Student: An aromatic ring, a phenylalanine, sits among the many charged residues of a mostly helical site on this target, a RelE/ParE family toxin of a type II toxin-antitoxin system from Halobacteria.

The target sequence: MPLTVSEVTLHTEYVFSDLSSSKFSDQDKEDVLDDVDELREQLTTWNRYLNQSLGTLTTDGPHTVYRRRVGDLRSYFVRDGDTLWCIGVGERKNTYDRDLDKIIKRADTL

The starting nanobody: EVQLVESGGGLVQAGGSLRLSCVASGITVEGRLMAWYRQPPGNERDWVATIYRGRLDYADSVKGRFTVSRDNAKNTLYLQMNSLEPEDTATYYCWDFLKDIWGQGTLVTVSS

Here is the predicted structure of the unmutated complex.
């Protein structure tokens, strides 16, 4: 069943922690913010389904984790009700396993 | 040079209200991702509220009591704090995400 959301938002504390604790440039930060706005437009203004705009990762827990490419970065999303949360950012060169543990723990706090 | 300067802190009784200001120079506040944090005495700095373009987010502990806003003409970020509780006692900081710049803080003390 295709999924939609009515809202896309950025978890400011988790995403800030990721972008500030790594050596990401100001441009990397702007690119992530711009991508969240573009995703919001796609999903809420143009009414695309989640799988049209996001890749799906499989987890062993209760959360479906989605991902999106942002240049050399990867942004992670989880759905909580009718809201899609950007809940983390990592370097694309990292394996999913390194990032997934962090993302699942954060999703449990929503 | 980028600077953020907070003001408006002070002593207030529980149930009272205060409005904090954060005047920016060296950046234009319009549309930027900016936030308020607070640091209670002897504790870590906690997130309070964020403004990004037309979006506002709040910590659960302040929802319904605090409002973040900005005045682009005055290049100023605001935090309106209503129904203050002693647990709101802290030094309040404004912060700019892209530059990772903090103000020097303004102390809010809420007495019972």
């Amino acid at each position: 069943m295709p999924l939609t959301v009515s809202e896309v938002t950025l978890h400011t504390e988790y995403v800030f922690s990721d972008l500030s604790s790594s050596k990401f440039s100001d441009q990397d930060k702007e690119d992530v913010l711009d991508d969240v706005d573009e995703l919001r437009e796609q999903l809420t203004t143009w009414n695309r389904y989640l799988n049209q705009s996001l890749g799906t990762l499989t987890t062993d827990g209760p959360h479906t984790v989605y991902r999106r490419r942002v240049g050399d970065l990867r942004s992670y999303f989880v759905r909580d009700g009718d809201t899609l949360w950007c809940i983390g950012v990592g370097e694309r060169k990292n394996t999913y396993d390194r990032d997934l543990d962090k993302i699942i723990k954060r999703a449990d706090t929503l | 040079e980028v600077q953020l300067v907070e003001s408006g802190g002070g002593l207030v009784q529980a149930g009272g209200s205060l409005r904090l200001s954060c005047v920016a120079s060296g950046i234009t506040v319009e549309g930027r991702l900016m936030a308020w944090y607070r640091q209670p005495p002897g504790n870590e700095r906690d997130w309070v509220a964020t403004i990004y373009r037309g979006r506002l987010d709040y910590a659960d502990s302040v929802k319904g009591r605090f409002t973040v806003s900005r005045d682009n003409a005055k290049n100023t970020l605001y935090l309106q704090m209503n129904s203050l509780e002693p647990e709101d006692t802290a030094t309040y900081y404004c912060w700019d995400f892209l530059k990772d710049i903090w103000g020097q803080g303004t102390l809010v003390t809420v007495s019972s």

How does the nanobody meet that ring?

Tutor: Everything said here about structures and binding comes from computed predictions, not measurements. Numbering runs sequentially along each chain, without an antibody scheme. The ring is target F16, and binder L33, W95 and F97 lie against it. Around them, binder R53, R55 and K99 form salt bridges with target D37, E7 and D26, respectively. Each mutant is compared with its parent, the best design so far.

Student: What does L98->H do in CDR3?

Tutor: Predicted binding is about the same, so the parent stays. Leucine rests against target K29, E30 and L33. Histidine keeps the E30 contact and hydrogen-bonds to K29 through its backbone, while binder R55 loses touch with target T9. The gains and losses may roughly cancel.

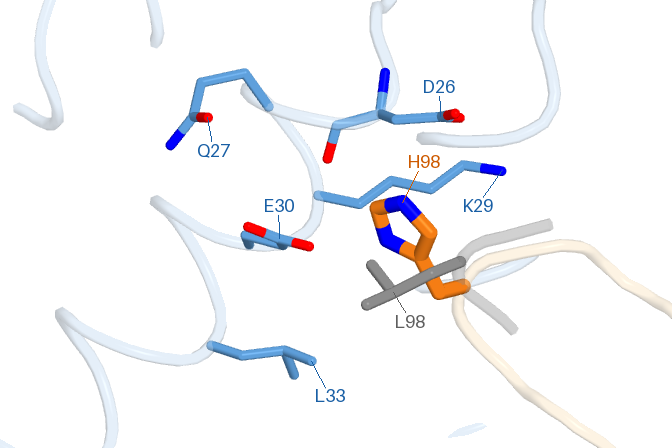
L98->H near target K29, E30 and L33, with the old side chain gray, the new one orange and target residues blue. These views use one predicted model apiece and draw its polar contacts as dashes; the text counts only contacts that most of the models share.

Student: And T50->F, in CDR2?

Tutor: That mutant is predicted to bind worse. Threonine touches target T12 and hydrogen-bonds to it. Phenylalanine lacks the hydroxyl, and its rigid ring may fit poorly, though the mutant cannot be placed reliably enough to tell.

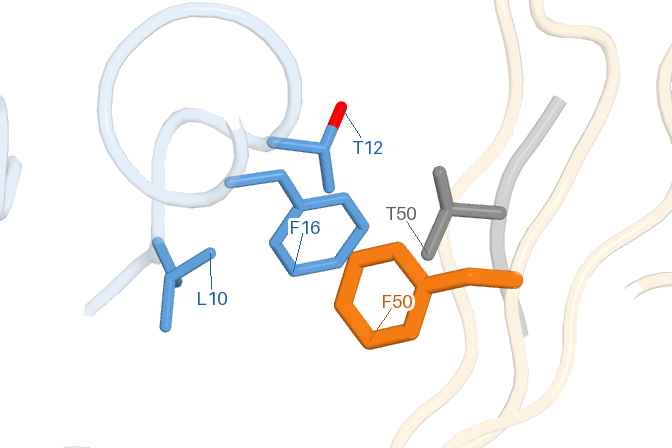
T50->F beside target L10, T12 and F16.

Student: What about L33->R in CDR1, with R53->Y and R55->N in CDR2?

Tutor: A large predicted loss. In the parent, binder L33 lies against target F16 and L33, and the arginines pair with target D37 and E7. Putting charge into a greasy patch while removing salt bridges could explain it, but the new arrangement is uncertain and no mutation can be singled out.

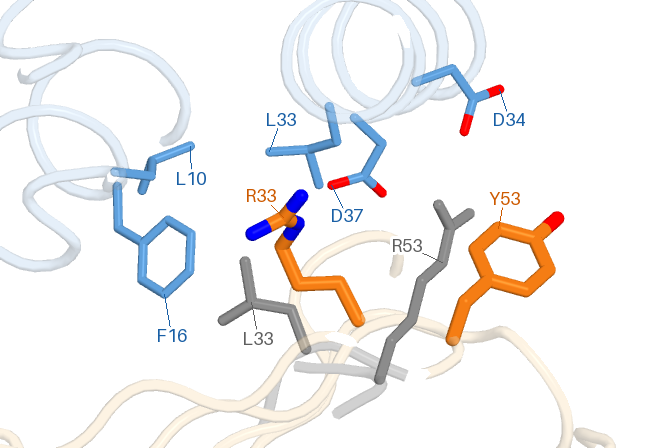
L33->R and R53->Y with target F16, L33, D34 and D37.

Student: How does F97->H fare in CDR3?

Tutor: It is much less likely to bind, by the model. Phenylalanine nestles among target F16, L19, K29 and L33. No dependable pose emerges for histidine, but its polar ring presumably suits these largely nonpolar surroundings poorly.

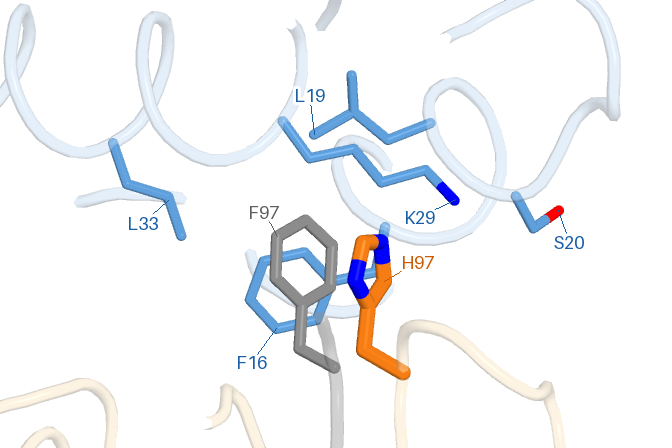
F97->H among target F16, L19, K29 and L33.

Student: Suppose the binder takes L33->R, F97->E and K99->D together.

Tutor: That is predicted to weaken binding greatly. Hydrophobic side chains beside target F16 become charged, and the lysine paired with target D26 becomes an acid. Any of these could hurt, and the mutant's own contacts are unresolved.

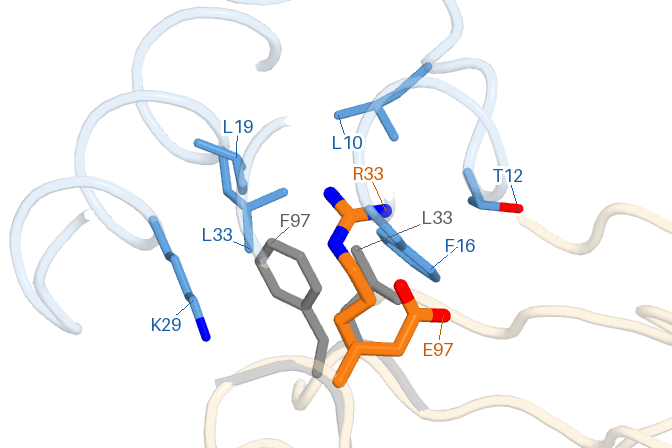
F97->E and L33->R laid onto the parent's pose, near target F16, L19, K29 and L33.

Student: What happens with L98->E?

Tutor: Binding is predicted to weaken. Leucine's neighbours include target E30, with D26 nearby, so glutamate may be repelled where a mostly neutral histidine is tolerated. That is an inference from the parent, since this mutant has no trustworthy placement.

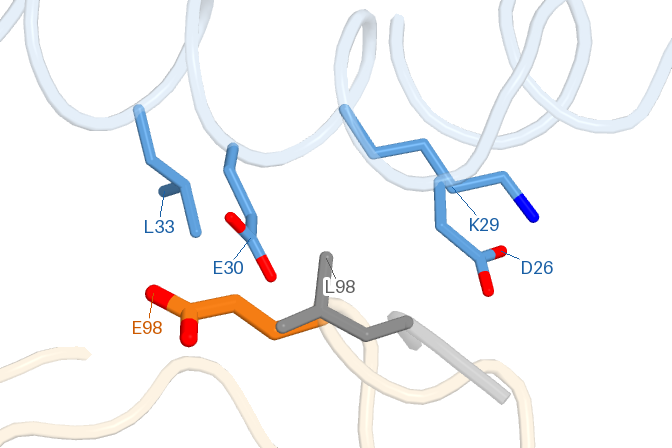
L98->E near target D26, K29, E30 and L33.

Student: And K99->D alone, in CDR3?

Tutor: This is a predicted loss too. Lysine forms a salt bridge with target D26, and aspartate would set one negative charge against another. Its position is uncertain, but the result suggests that the charge pairing matters.

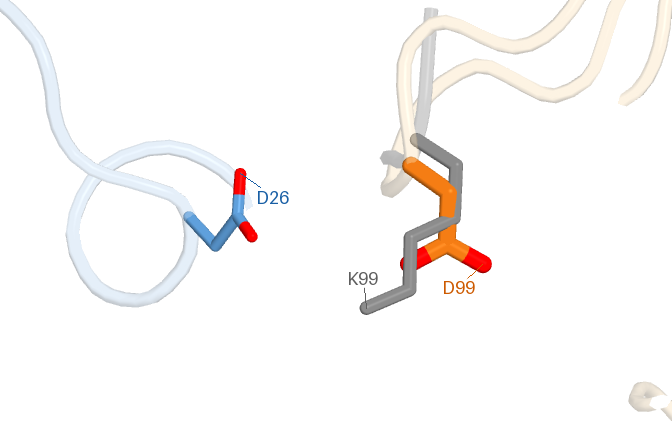
K99->D beside target D26.

Student: What comes of Y52->G and R55->K in CDR2, plus F97->L?

Tutor: The mutant is predicted to bind worse. Binder Y52 leans on target L33 and hydrogen-bonds to its backbone and to D37, which glycine has no side chain to do. The other mutations keep a positive charge and a hydrophobe but change their shapes. The pose is unclear, and the effects cannot be separated here.

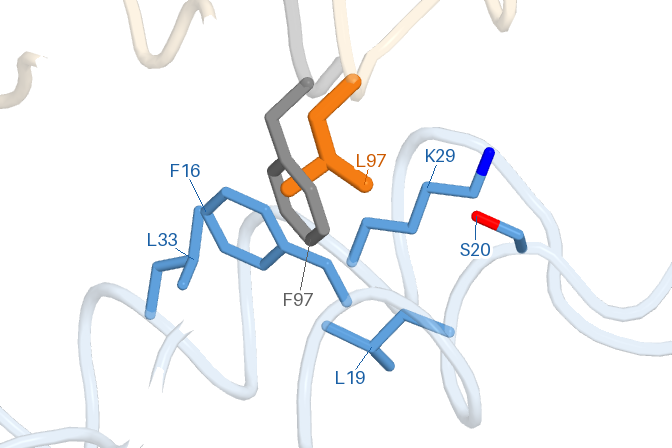
F97->L with target F16, L19, S20, K29 and L33.

Student: How about D57->T, in CDR2?

Tutor: The prediction is essentially unchanged, and the parent stays. Aspartate only grazes target T9 and L10, and threonine just brushes T9. Binder Y37 gains contact with target E13, while binder R55 lets go of target T9 and binder F97 of target L19. Position 57 seems peripheral in this parent.

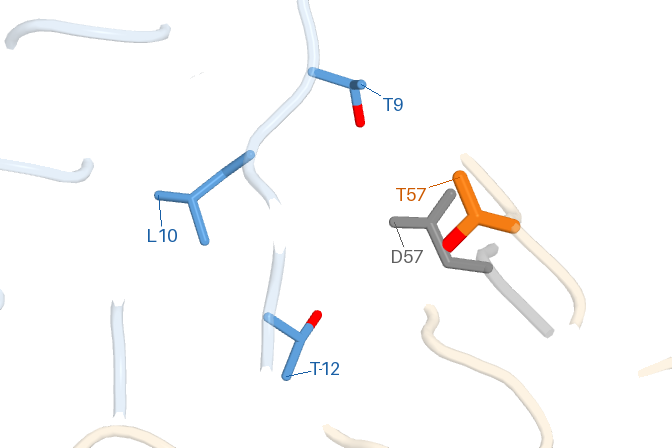
D57->T near target T9, L10 and T12.

Student: What does Y52->T do?

Tutor: By the model, it makes binding less likely. Threonine keeps a hydroxyl, but is probably too short to reproduce tyrosine's packing on target L33 or its hydrogen bonds to that backbone and D37. Where it would settle is unknown.

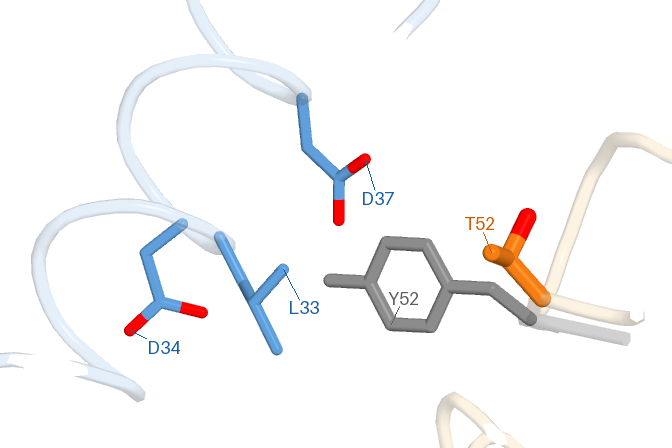
Y52->T facing target L33, D34 and D37.

Student: And W95->P, at the start of CDR3?

Tutor: It brings a predicted loss. Tryptophan lies against target F16. Proline removes that broad surface and restricts the backbone, which might also disturb the loop, although there is no reliable structure to confirm either effect.

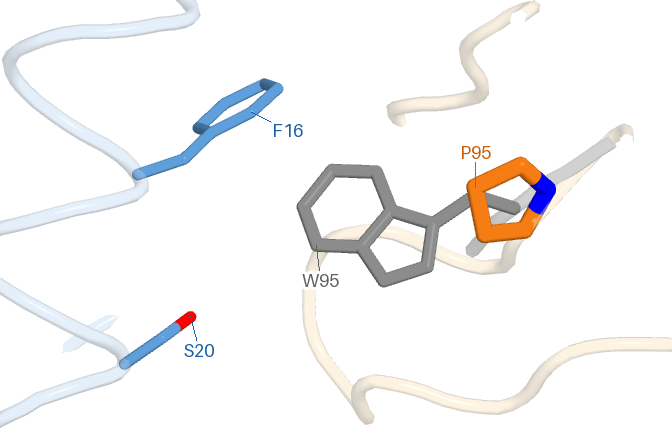
W95->P laid onto the parent's pose, beside target F16 and S20.

Student: What if binder L33->K and Y52->T come with D100->E in CDR3?

Tutor: That mutant is predicted to bind far worse. It includes the tyrosine replacement that is unfavorable alone, and adds a charge where leucine meets target F16 and L33. Binder D100 only skims target K29 in the parent. With the new contacts undetermined, the glutamate's part cannot be judged.

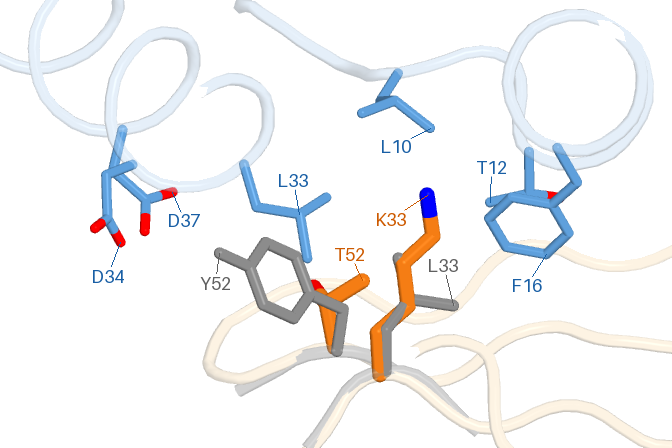
L33->K and Y52->T laid onto the parent's pose, near target F16, L33 and D37.

Student: How do T50->L, D57->L and F97->W fare together?

Tutor: They are predicted to weaken binding. Leucine at 50 cannot keep the hydrogen bond to target T12, and tryptophan may be too bulky for phenylalanine's place by target F16 and L19. Binder D57 has little contact to lose. The pose is doubtful, but adding hydrophobic bulk is evidently not sufficient.

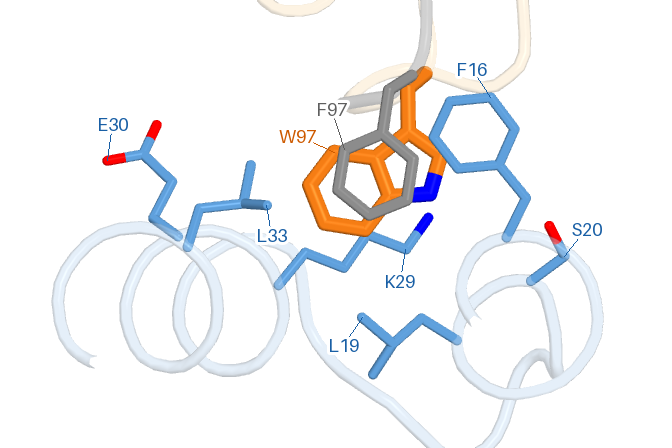
F97->W among target F16, L19, K29 and L33.

Student: What about F97->L by itself?

Tutor: It is predicted to bind better, and becomes the parent. Leucine keeps contact with target F16 and L19, gives up L33, reaches S20, and trades packing against K29 for a backbone hydrogen bond. Binder T50 now touches target F16, and binder Y52 meets target L10 and T12, while binder R55 and L98 lose target T9 and E30, respectively. A smaller hydrophobe may let the surfaces settle together better. The earlier loss involving this mutation therefore probably comes from its companions, Y52->G or R55->K.

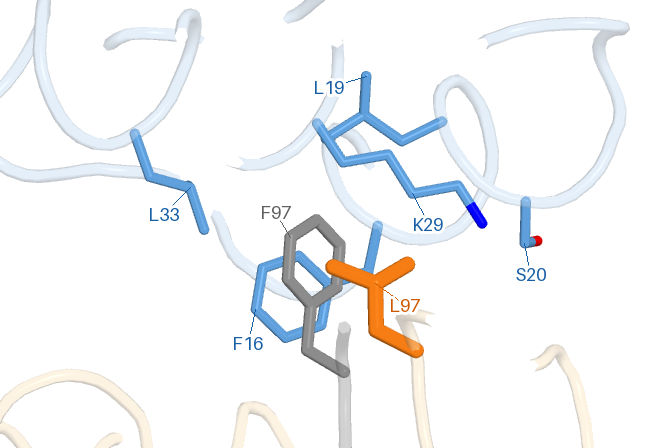
F97->L beside target F16, L19, S20 and K29.

Student: On that parent, what do R55->Y, D57->N and L98->H do?

Tutor: They give a large predicted loss. Binder R55 pairs with target E7, despite lying against the like-charged R40. Binder L98 touches target D26 and K29, while binder D57 hardly reaches the target. Losing the salt bridge is a plausible cause, but no pose is convincing, and histidine's earlier tolerance may not carry over to this parent.

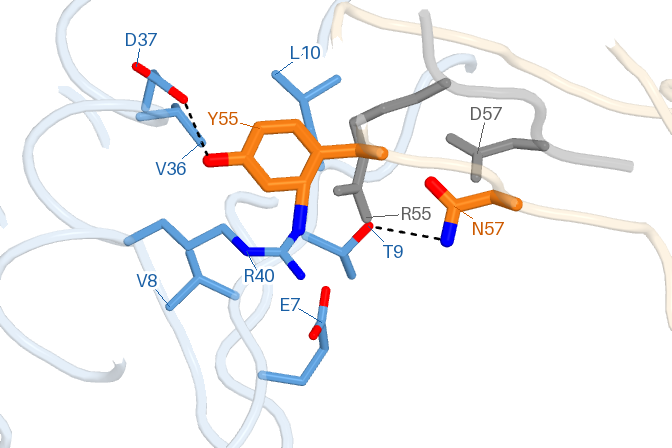
R55->Y and D57->N near target E7, T9, L10, D37 and R40.

Student: And T50->M, W95->Y and D100->E?

Tutor: A large predicted gain, making this mutant the parent. Methionine gives up the hydrogen bond to target T12 but still lies against T12 and F16. Tyrosine replaces tryptophan's packing against target F16 and S20 with a hydrogen bond to S20. Where aspartate scarcely reaches S20, the longer glutamate rests on it and forms a salt bridge with target K29.

Elsewhere, binder W47 gains target T12, and binder Y52 leaves target L10, T12 and F16, gaining contact with E30 and a hydrogen bond to D34. Methionine's flexibility may suit a space that phenylalanine or branched leucine does not, but the credit belongs to the mutations as a set.

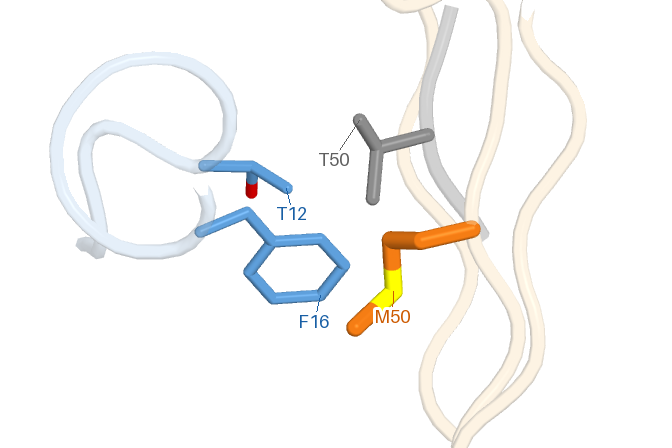
T50->M beside target T12 and F16.

Student: What follows from binder L33->F, Y52->F and Y95->F?

Tutor: Binding becomes far less likely, by the model. Removing the tyrosine hydroxyls rules out their hydrogen bonds to target D34 and S20, and a ring at binder position 33 may crowd target F16 and L33. The complex is too uncertain to say which matters most.

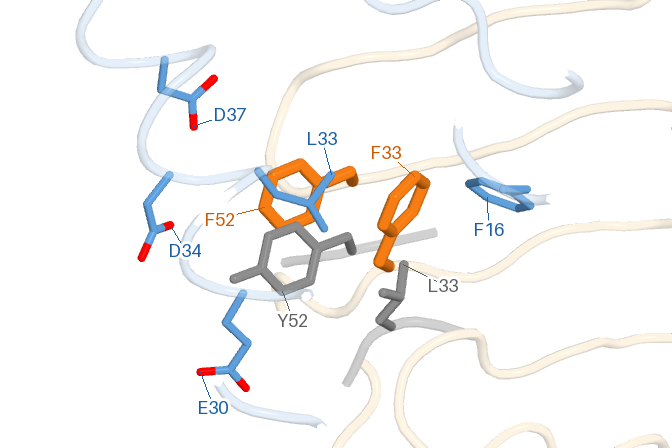
Y52->F and L33->F with target F16, E30, L33 and D34.

Student: What does A35->G do in CDR1?

Tutor: It is predicted to weaken binding sharply. Alanine's methyl group touches target F16. Glycine may leave a gap or loosen the backbone, but it yields no credible pose, and so small a contact does not fully explain so large an effect.

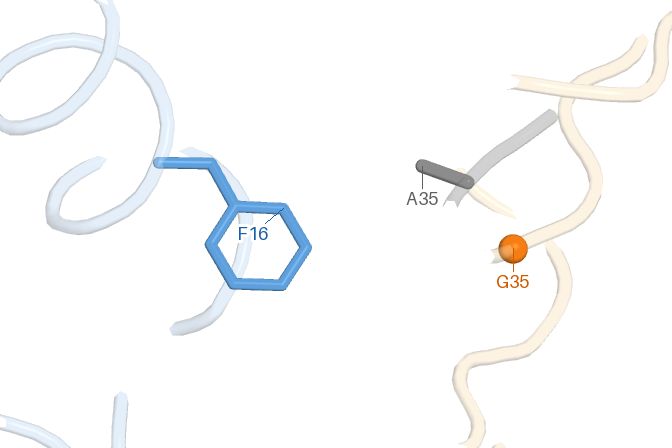
A35->G next to target F16.

Student: And D57->G with Y95->W and E100->D?

Tutor: The mutant is predicted to bind much worse. In this parent, binder D57 hydrogen-bonds to target T12, binder Y95 does so to target S20, and binder E100 pairs with target K29. All are replaced, and the resulting contacts are unknown. Keeping M50 is not enough here, though the accompanying glycine prevents blaming the reversions alone.

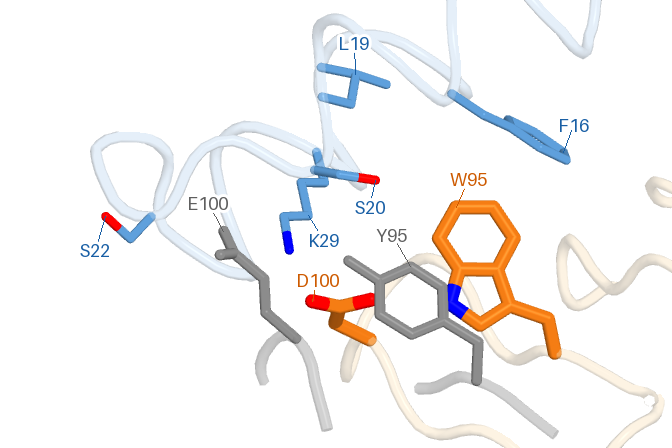
E100->D and Y95->W near target F16, S20 and K29.

Student: Which design comes out best overall?

Tutor: The one carrying T50->M, W95->Y, F97->L and D100->E. It is predicted to bind far better than the start, with moderate confidence in its modelled interface.

Its sequence: EVQLVESGGGLVQAGGSLRLSCVASGITVEGRLMAWYRQPPGNERDWVAMIYRGRLDYADSVKGRFTVSRDNAKNTLYLQMNSLEPEDTATYYCYDLLKEIWGQGTLVTVSS

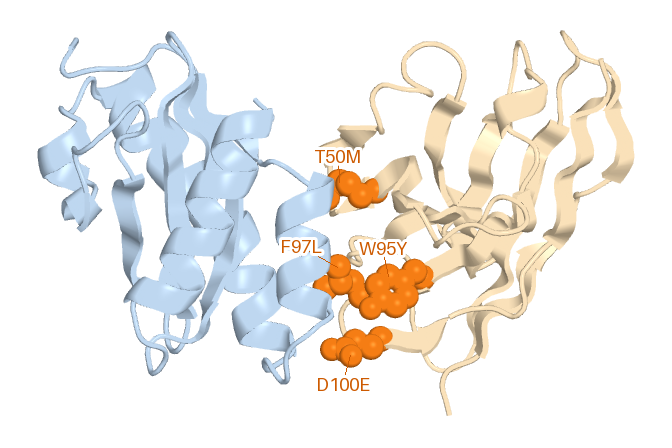
The whole final complex, with the target pale blue, the binder pale orange and the side chains that differ from the start as orange spheres.

Student: So what does this target want from a binder?

Tutor: The predictions favor a fitted, nonpolar surround for target F16, made from binder L33, A35, M50 and L97. Single mutations give the clearest support at 97, where leucine is preferred to phenylalanine and histidine does poorly, and at 35, where alanine is strongly preferred to glycine. Beside that core, binder W47 covers target T12 and E13, and binder L98 lies along target D26, K29 and E30.

Around the rim, they favor polar side chains with the reach to find partners. Binder Y52, Y95 and D57 hydrogen-bond to target D34, S20 and T12, respectively. Positive binder residues R53, R55 and K99 meet target D34, D37 and D26, and binder E100 meets target K29. Several of these preferences rest only on combined mutations.

The predictions argue against acids at binder positions 98 and 99, phenylalanine at 50, proline at 95 and a short side chain at 52. More tentatively, they disfavor charge or extra bulk at binder positions 33 and 97, where leucine is the preferred neighbour for target F16.